A small protein domain rich in charged and polar side chains poses a chemical problem for any binder: its surface is already well served by water, and each group that a partner buries must be repaid with close packing or a new polar bond. The target here is such a domain, the double-stranded RNA-binding domain of ribonuclease 3 from Leptospira borgpetersenii serovar Hardjo-bovis, and the binder is a nanobody. All structures and changes in binding come from computation, and none has been measured in the laboratory.

Target sequence: DYKTQLQEYSQKHFKTLPVYRMKGESGPDHSKMFQVSVRIRDQWEASGYGASKKIAEQNAAKELYIRIRR

Starting nanobody: QVQLVESGGGLVQAGGSLTLSCVASGRTFDIAAMGWFRQAPGKEREFVAAIILVNGSTNYADSVKGRFTISRDDAKNTVYLQMNSLKPEETAVYYCAALRLLGRVTDPSKVDYWGQGTQVTVSS

Folding the sequences together gives this model.
Amino acid sequence: DYKTQLQEYSQKHFKTLPVYRMKGESGPDHSKMFQVSVRIRDQWEASGYGASKKIAEQNAAKELYIRIRR
Amino acid sequence: QVQLVESGGGLVQAGGSLTLSCVASGRTFDIAAMGWFRQAPGKEREFVAAIILVNGSTNYADSVKGRFTISRDDAKNTVYLQMNSLKPEETAVYYCAALRLLGRVTDPSKVDYWGQGTQVTVSS
């Protein structure tokens, strides 16, 4: 999964772990959308969104992993 | 960082229609939601409509539901506000808004970037 891929890439290339932070949420209780950011050092950051915090984290990791590999 | 440019305002007869556009430029990858607020002379800036960019979910002020539609062009950093059946009391400057954080999209204090505004005048 993308959290694992991002973690391995970050440890190998930056010698640090990605940091995830809850940024916000929106919508009614039965249909919440969560926003999570992931950051590596002070250089890389992306947001991800999902119906749970766990899903939002995976999507944030995906977004950052794709961006870093460019 | 982010610039918002509105267009499409103008003079229209009561009952008429207008479409507003807002183009976002700059560092737009951090924007979670975009929307529209309006401010009539002597009044506070009030929420009109918003769209969550990742999934297209929309939110409308009660006073405009059924008459206004917010939409987004997925290929561009542009949102639209289609305004139908316009009333004279909807005369105002309409501002495009962008928010970096999900949350209360109806709260103007949570807006990170504002456009310069476009005048809409509805004559009776």

Residues are numbered sequentially along each chain rather than by an antibody convention. Every mutation is made in the binder, on the best design so far. At first this is the starting nanobody, which cannot be placed on the target with confidence.

## Leucine 102 to threonine

The first candidate changes leucine 102 to threonine in CDR3, the third binding loop, where no contacts can yet be assigned. The prediction is impaired binding. The smaller, more polar residue leaves the placement uncertain, so no structural reason can be given.

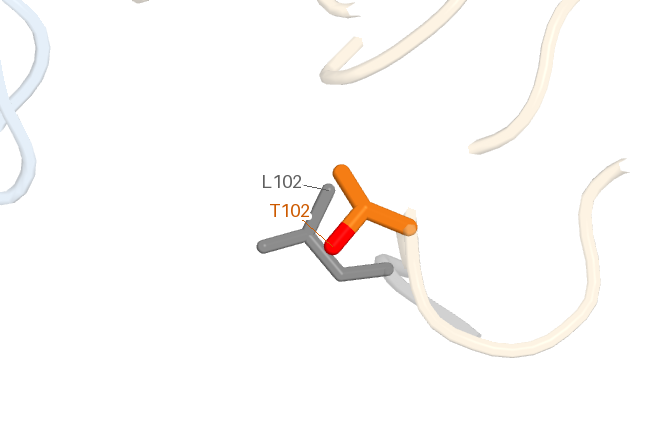
Leucine 102 to threonine, with the old binder laid onto the new pose and the old side chain gray, the new orange, and no target residue (blue in other close-ups) near enough to draw. In every panel, a dashed line is a polar contact in that particular model; a bond that most other predictions lack is treated as absent in the text.

## Arginine 100 to lysine

Mutating arginine 100 to lysine keeps the charge of another CDR3 residue with no known partners. This seems inconsequential for predicted binding. The pose remains unresolved, and arginine stays.

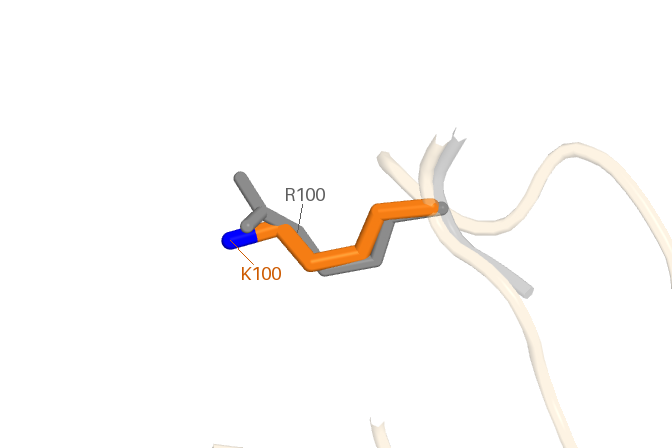
Arginine 100 to lysine, with no target residue close enough to draw.

## Leucine 102 to phenylalanine

Changing leucine 102 to phenylalanine puts an aromatic ring at a position still without assigned contacts. In the model, this mutant looks like a step backward. No reliable arrangement emerges to explain why.

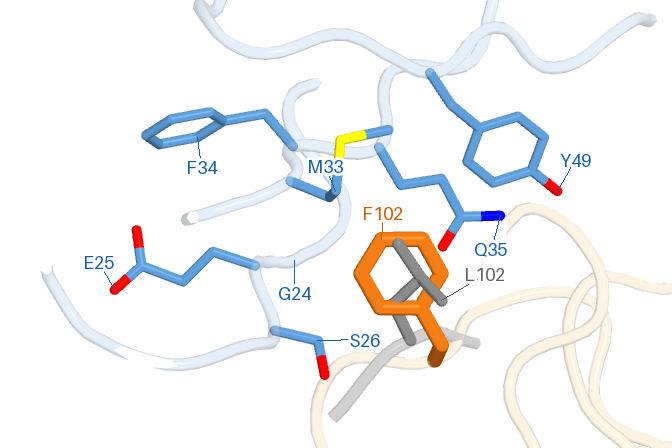
Leucine 102 to phenylalanine, with target residues Gly24 to Ser26, Met33 to Gln35, and Tyr49.

## Leucine 101 to serine

The next candidate changes leucine 101 to serine, also in CDR3 and also without defined partners. With serine introduced, the predicted affinity rises, and this becomes the best design so far. The nanobody now settles on the target's strands, with Ser101 against the target's Lys23. The bulkier leucine may have kept the loop from approaching this polar surface.

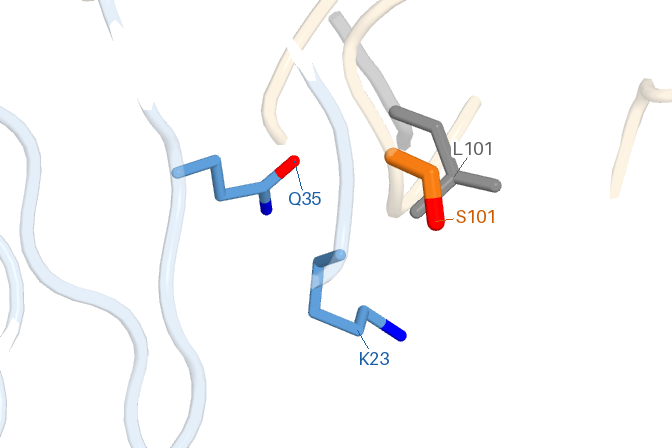
Leucine 101 to serine, with the target's Lys23 and Gln35.

## Arginine 100 to lysine, beside Ser101

The mutation of arginine 100 to lysine now has a structural context. Arginine forms a salt bridge with the target's Glu45, lies near the like charge of its Lys23, and hydrogen-bonds through the backbone to its Gln35. Computed binding stays about where it was. Lysine keeps only the backbone bond, so the lost attraction and the relieved repulsion may roughly cancel.

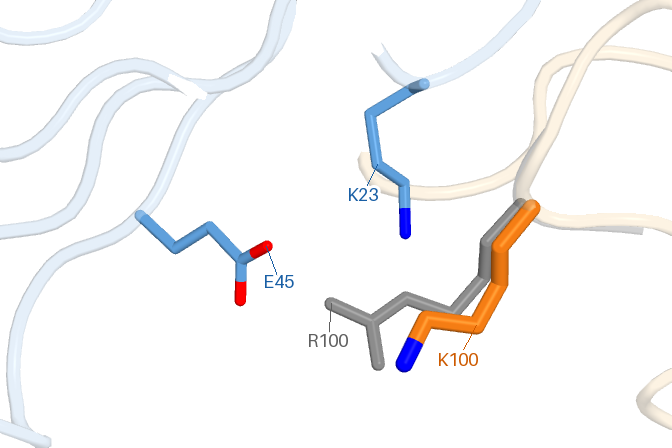
Arginine 100 to lysine, with the target's Lys23 and Glu45.

## Asparagine 55 to methionine

In CDR2, the mutation of asparagine 55 to methionine alters a residue resting on the target's Met33. The model reports essentially unaltered binding. The new side chain also lies against Met33, but the binder's Val54 loses its contact there, which may offset any benefit.

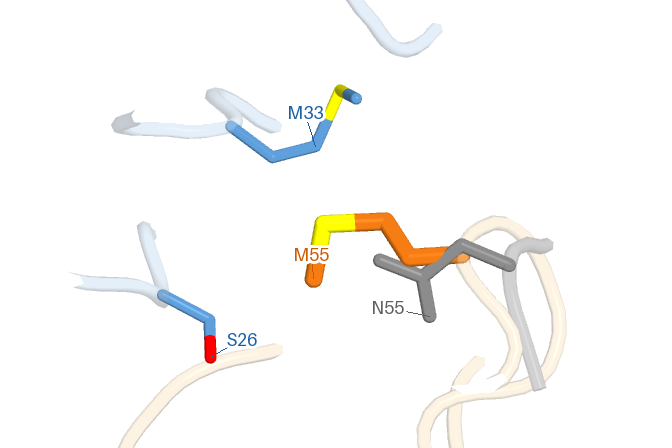
Asparagine 55 to methionine, with the target's Ser26 and Met33.

## Phenylalanine 29 to serine

Changing phenylalanine 29 to serine removes a CDR1 ring that leans on Arg67, in a target helix. This appears to matter little for predicted binding. Serine only grazes Arg67, suggesting that the ring's contact contributes little.

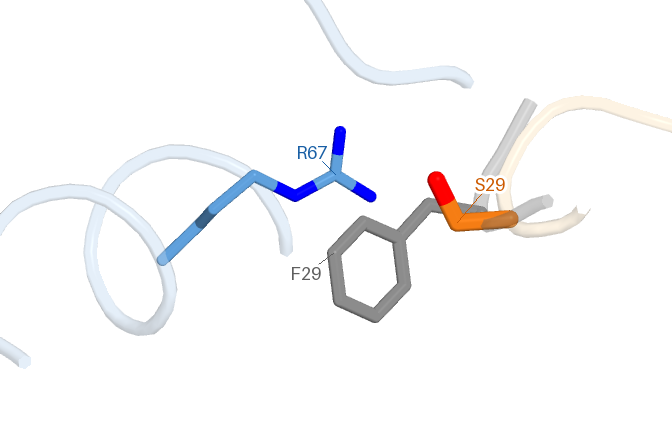
Phenylalanine 29 to serine, with the target's Arg67.

## Arginine 100 to phenylalanine

Mutating arginine 100 to phenylalanine removes the charge lying between the target's Lys23 and Glu45. The mutant looks like an even trade in the model, and arginine is retained. The salt bridge and the repulsion both disappear, while the backbone bond to the target's Gln35 persists. As with lysine, the main chain seems to matter more than the side chain.

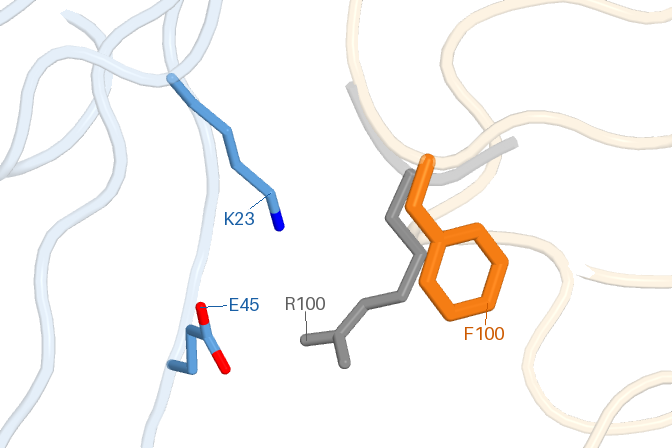
Arginine 100 to phenylalanine, with the target's Lys23 and Glu45.

## Isoleucine 52 to serine

The mutation of isoleucine 52 to serine affects a CDR2 residue that only brushes the target's Ser26. Predicted affinity falls sharply, and the binder can no longer be placed reliably. So slight a contact does not explain the loss; isoleucine may instead support the shape of the binder's own loops.

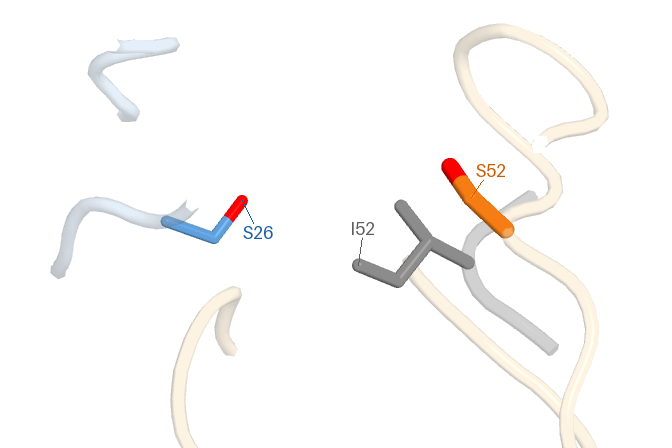
Isoleucine 52 to serine, with the target's Ser26.

## Serine 101 to proline

Changing serine 101 to proline replaces the residue lying against the target's Lys23. Modelled binding goes down steeply, and the pose becomes uncertain. Proline lacks both a hydroxyl and a backbone amide hydrogen, and its ring may distort a stretch whose neighboring residues bond to the target through their main chain.

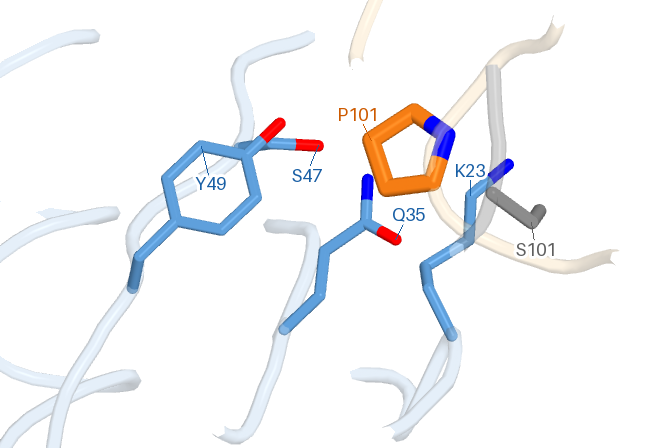
Serine 101 to proline, laid onto the earlier design's pose, with the target's Lys23, Gln35, Ser47 and Tyr49.

## Leucine 102 to glutamine

The next candidate changes leucine 102 to glutamine. Leucine now nestles among the target's Gly24, Glu25, Ser26, Gln35 and Tyr49, and its backbone hydrogen-bonds to Gln35. The prediction is severely impaired binding, with no dependable pose. Although its surroundings include polar residues, leucine probably covers their nonpolar portions, where an amide would shed water without compensation.

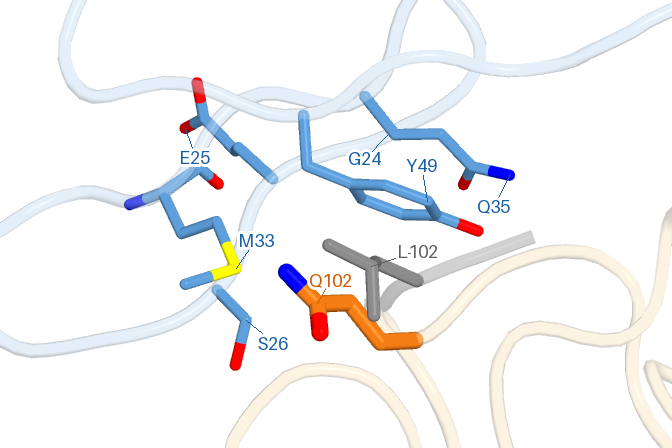
Leucine 102 to glutamine, laid onto the earlier design's pose, with the target's Gly24 to Ser26, Met33, Gln35 and Tyr49.

## Leucine 102 to histidine

Mutating leucine 102 to histidine presents a polar ring to the same patch. This seems strongly unfavorable to predicted binding, and a defined placement is again lost. A flat, polar side chain is probably a poor match in both shape and chemistry.

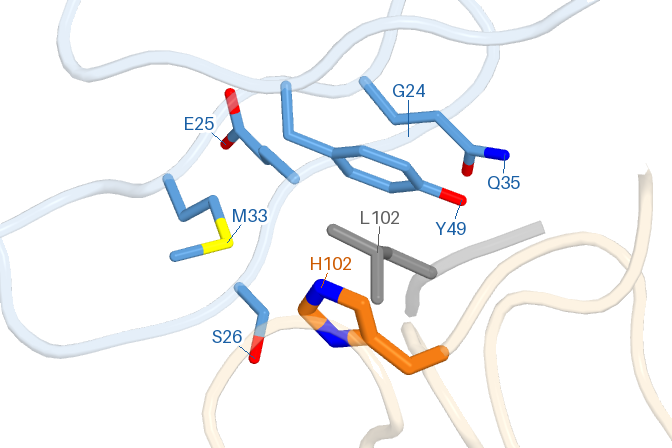
Leucine 102 to histidine, laid onto the earlier design's pose, with the target's Gly24 to Ser26, Met33, Gln35 and Tyr49.

## Leucine 102 to isoleucine

Changing leucine 102 to isoleucine moves the branch point of the side chain that covers this patch. The mutant looks like an improvement in the model and becomes the best design so far. Isoleucine keeps leucine's contacts and also reaches the target's Met33, while the binder's Ser101 gains a hydrogen bond to the backbone of the target's Lys23. Branching next to the main chain favors an extended conformation, but threonine shares that feature and fared worse in the starting design, so nonpolar bulk probably matters too.

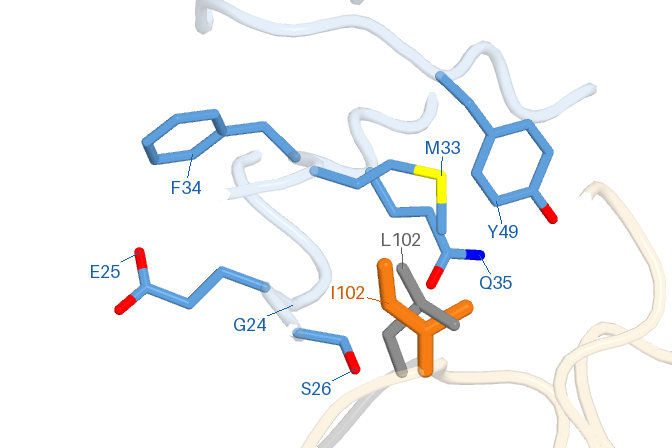
Leucine 102 to isoleucine, with the target's Gly24 to Ser26, Met33 to Gln35, and Tyr49.

## Serine 101 to glycine

The mutation of serine 101 to glycine removes the side chain of the residue now bonded to the backbone of the target's Lys23. Predicted affinity falls. Glycine loses that bond and makes only marginal contact with the target's Gln35. Small size alone is apparently insufficient, and the hydroxyl or the lower flexibility of serine probably helps.

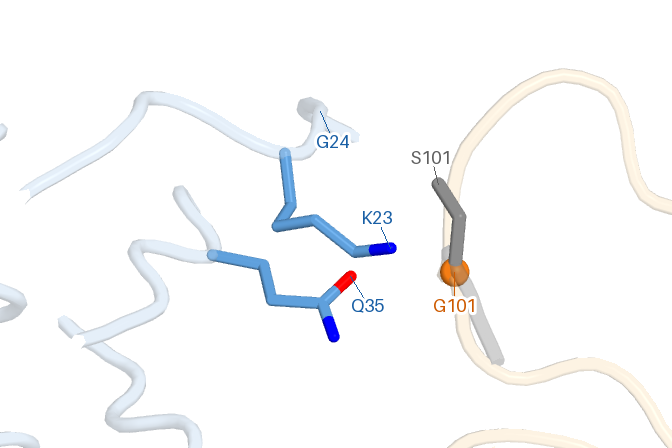
Serine 101 to glycine, with the target's Lys23, Gly24 and Gln35.

## Glycine 103 to leucine

Changing glycine 103 to leucine enlarges a CDR3 residue that skims the target's Gly24 and Glu25. Computed binding goes down. Leucine makes no closer contact, and the binder's Ile102 loses touch with the target's Tyr49, suggesting that the extra bulk shifts the loop.

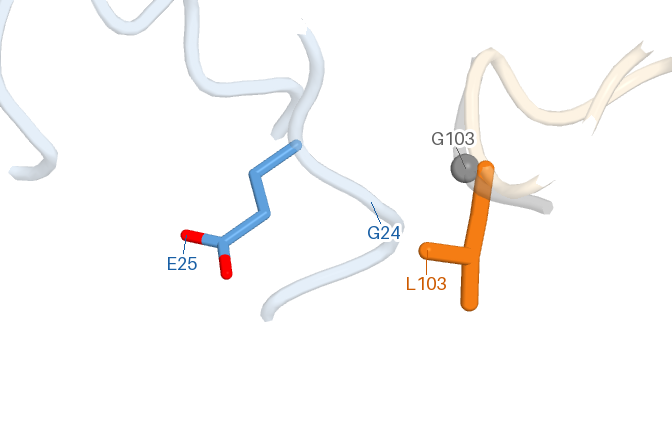
Glycine 103 to leucine, with the target's Gly24 and Glu25.

## Glycine 103 to serine

Mutating glycine 103 to serine adds a small polar side chain beside the same target residues. The model predicts improved binding, and the mutation is kept. Ser103 hydrogen-bonds to the backbone of the target's Glu25, probably because it is compact enough to reach the strand without displacing Ile102.

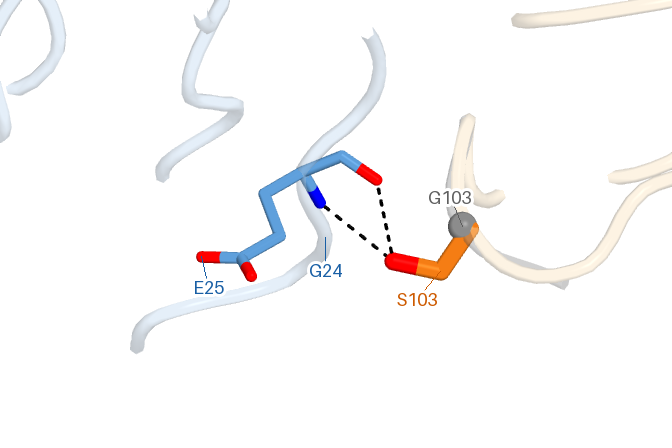
Glycine 103 to serine, with the target's Gly24 and Glu25.

## What the predictions favor

The best design overall carries leucine 101 to serine, leucine 102 to isoleucine and glycine 103 to serine. It is predicted to bind far better than the starting nanobody, although its modelled interface is only moderately certain.

Final nanobody: QVQLVESGGGLVQAGGSLTLSCVASGRTFDIAAMGWFRQAPGKEREFVAAIILVNGSTNYADSVKGRFTISRDDAKNTVYLQMNSLKPEETAVYYCAALRSISRVTDPSKVDYWGQGTQVTVSS

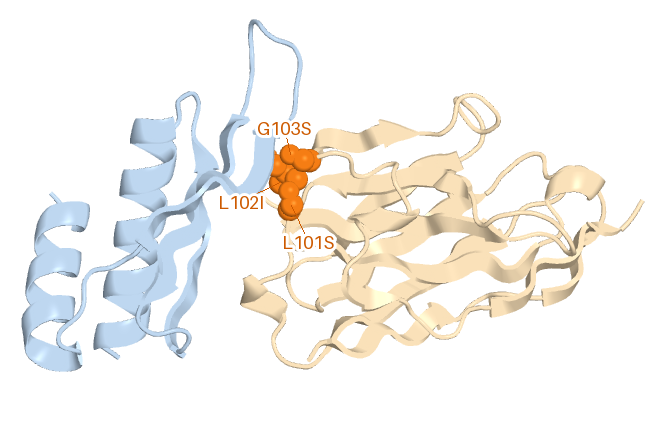
The final complex, with the target pale blue, the binder pale orange, and side chains that differ from the start as orange spheres.

The predictions favor a CDR3 that lies along the target's strands, with an aliphatic residue between small polar ones. At binder position 102, isoleucine best covers the patch formed by the target's Gly24 to Ser26, Met33, Gln35 and Tyr49. Serines at 101 and 103 bond to the target's backbone at Lys23 and Glu25, while the main chain at 100 and 102 bonds to its Gln35. The side chains at binder positions 29, 55 and 100 tolerate the changes tried, whereas Ile52 is best retained despite its slight contact. The models disfavor polar or aromatic residues at 102, leucine or glycine at 101 or 103, and proline at 101.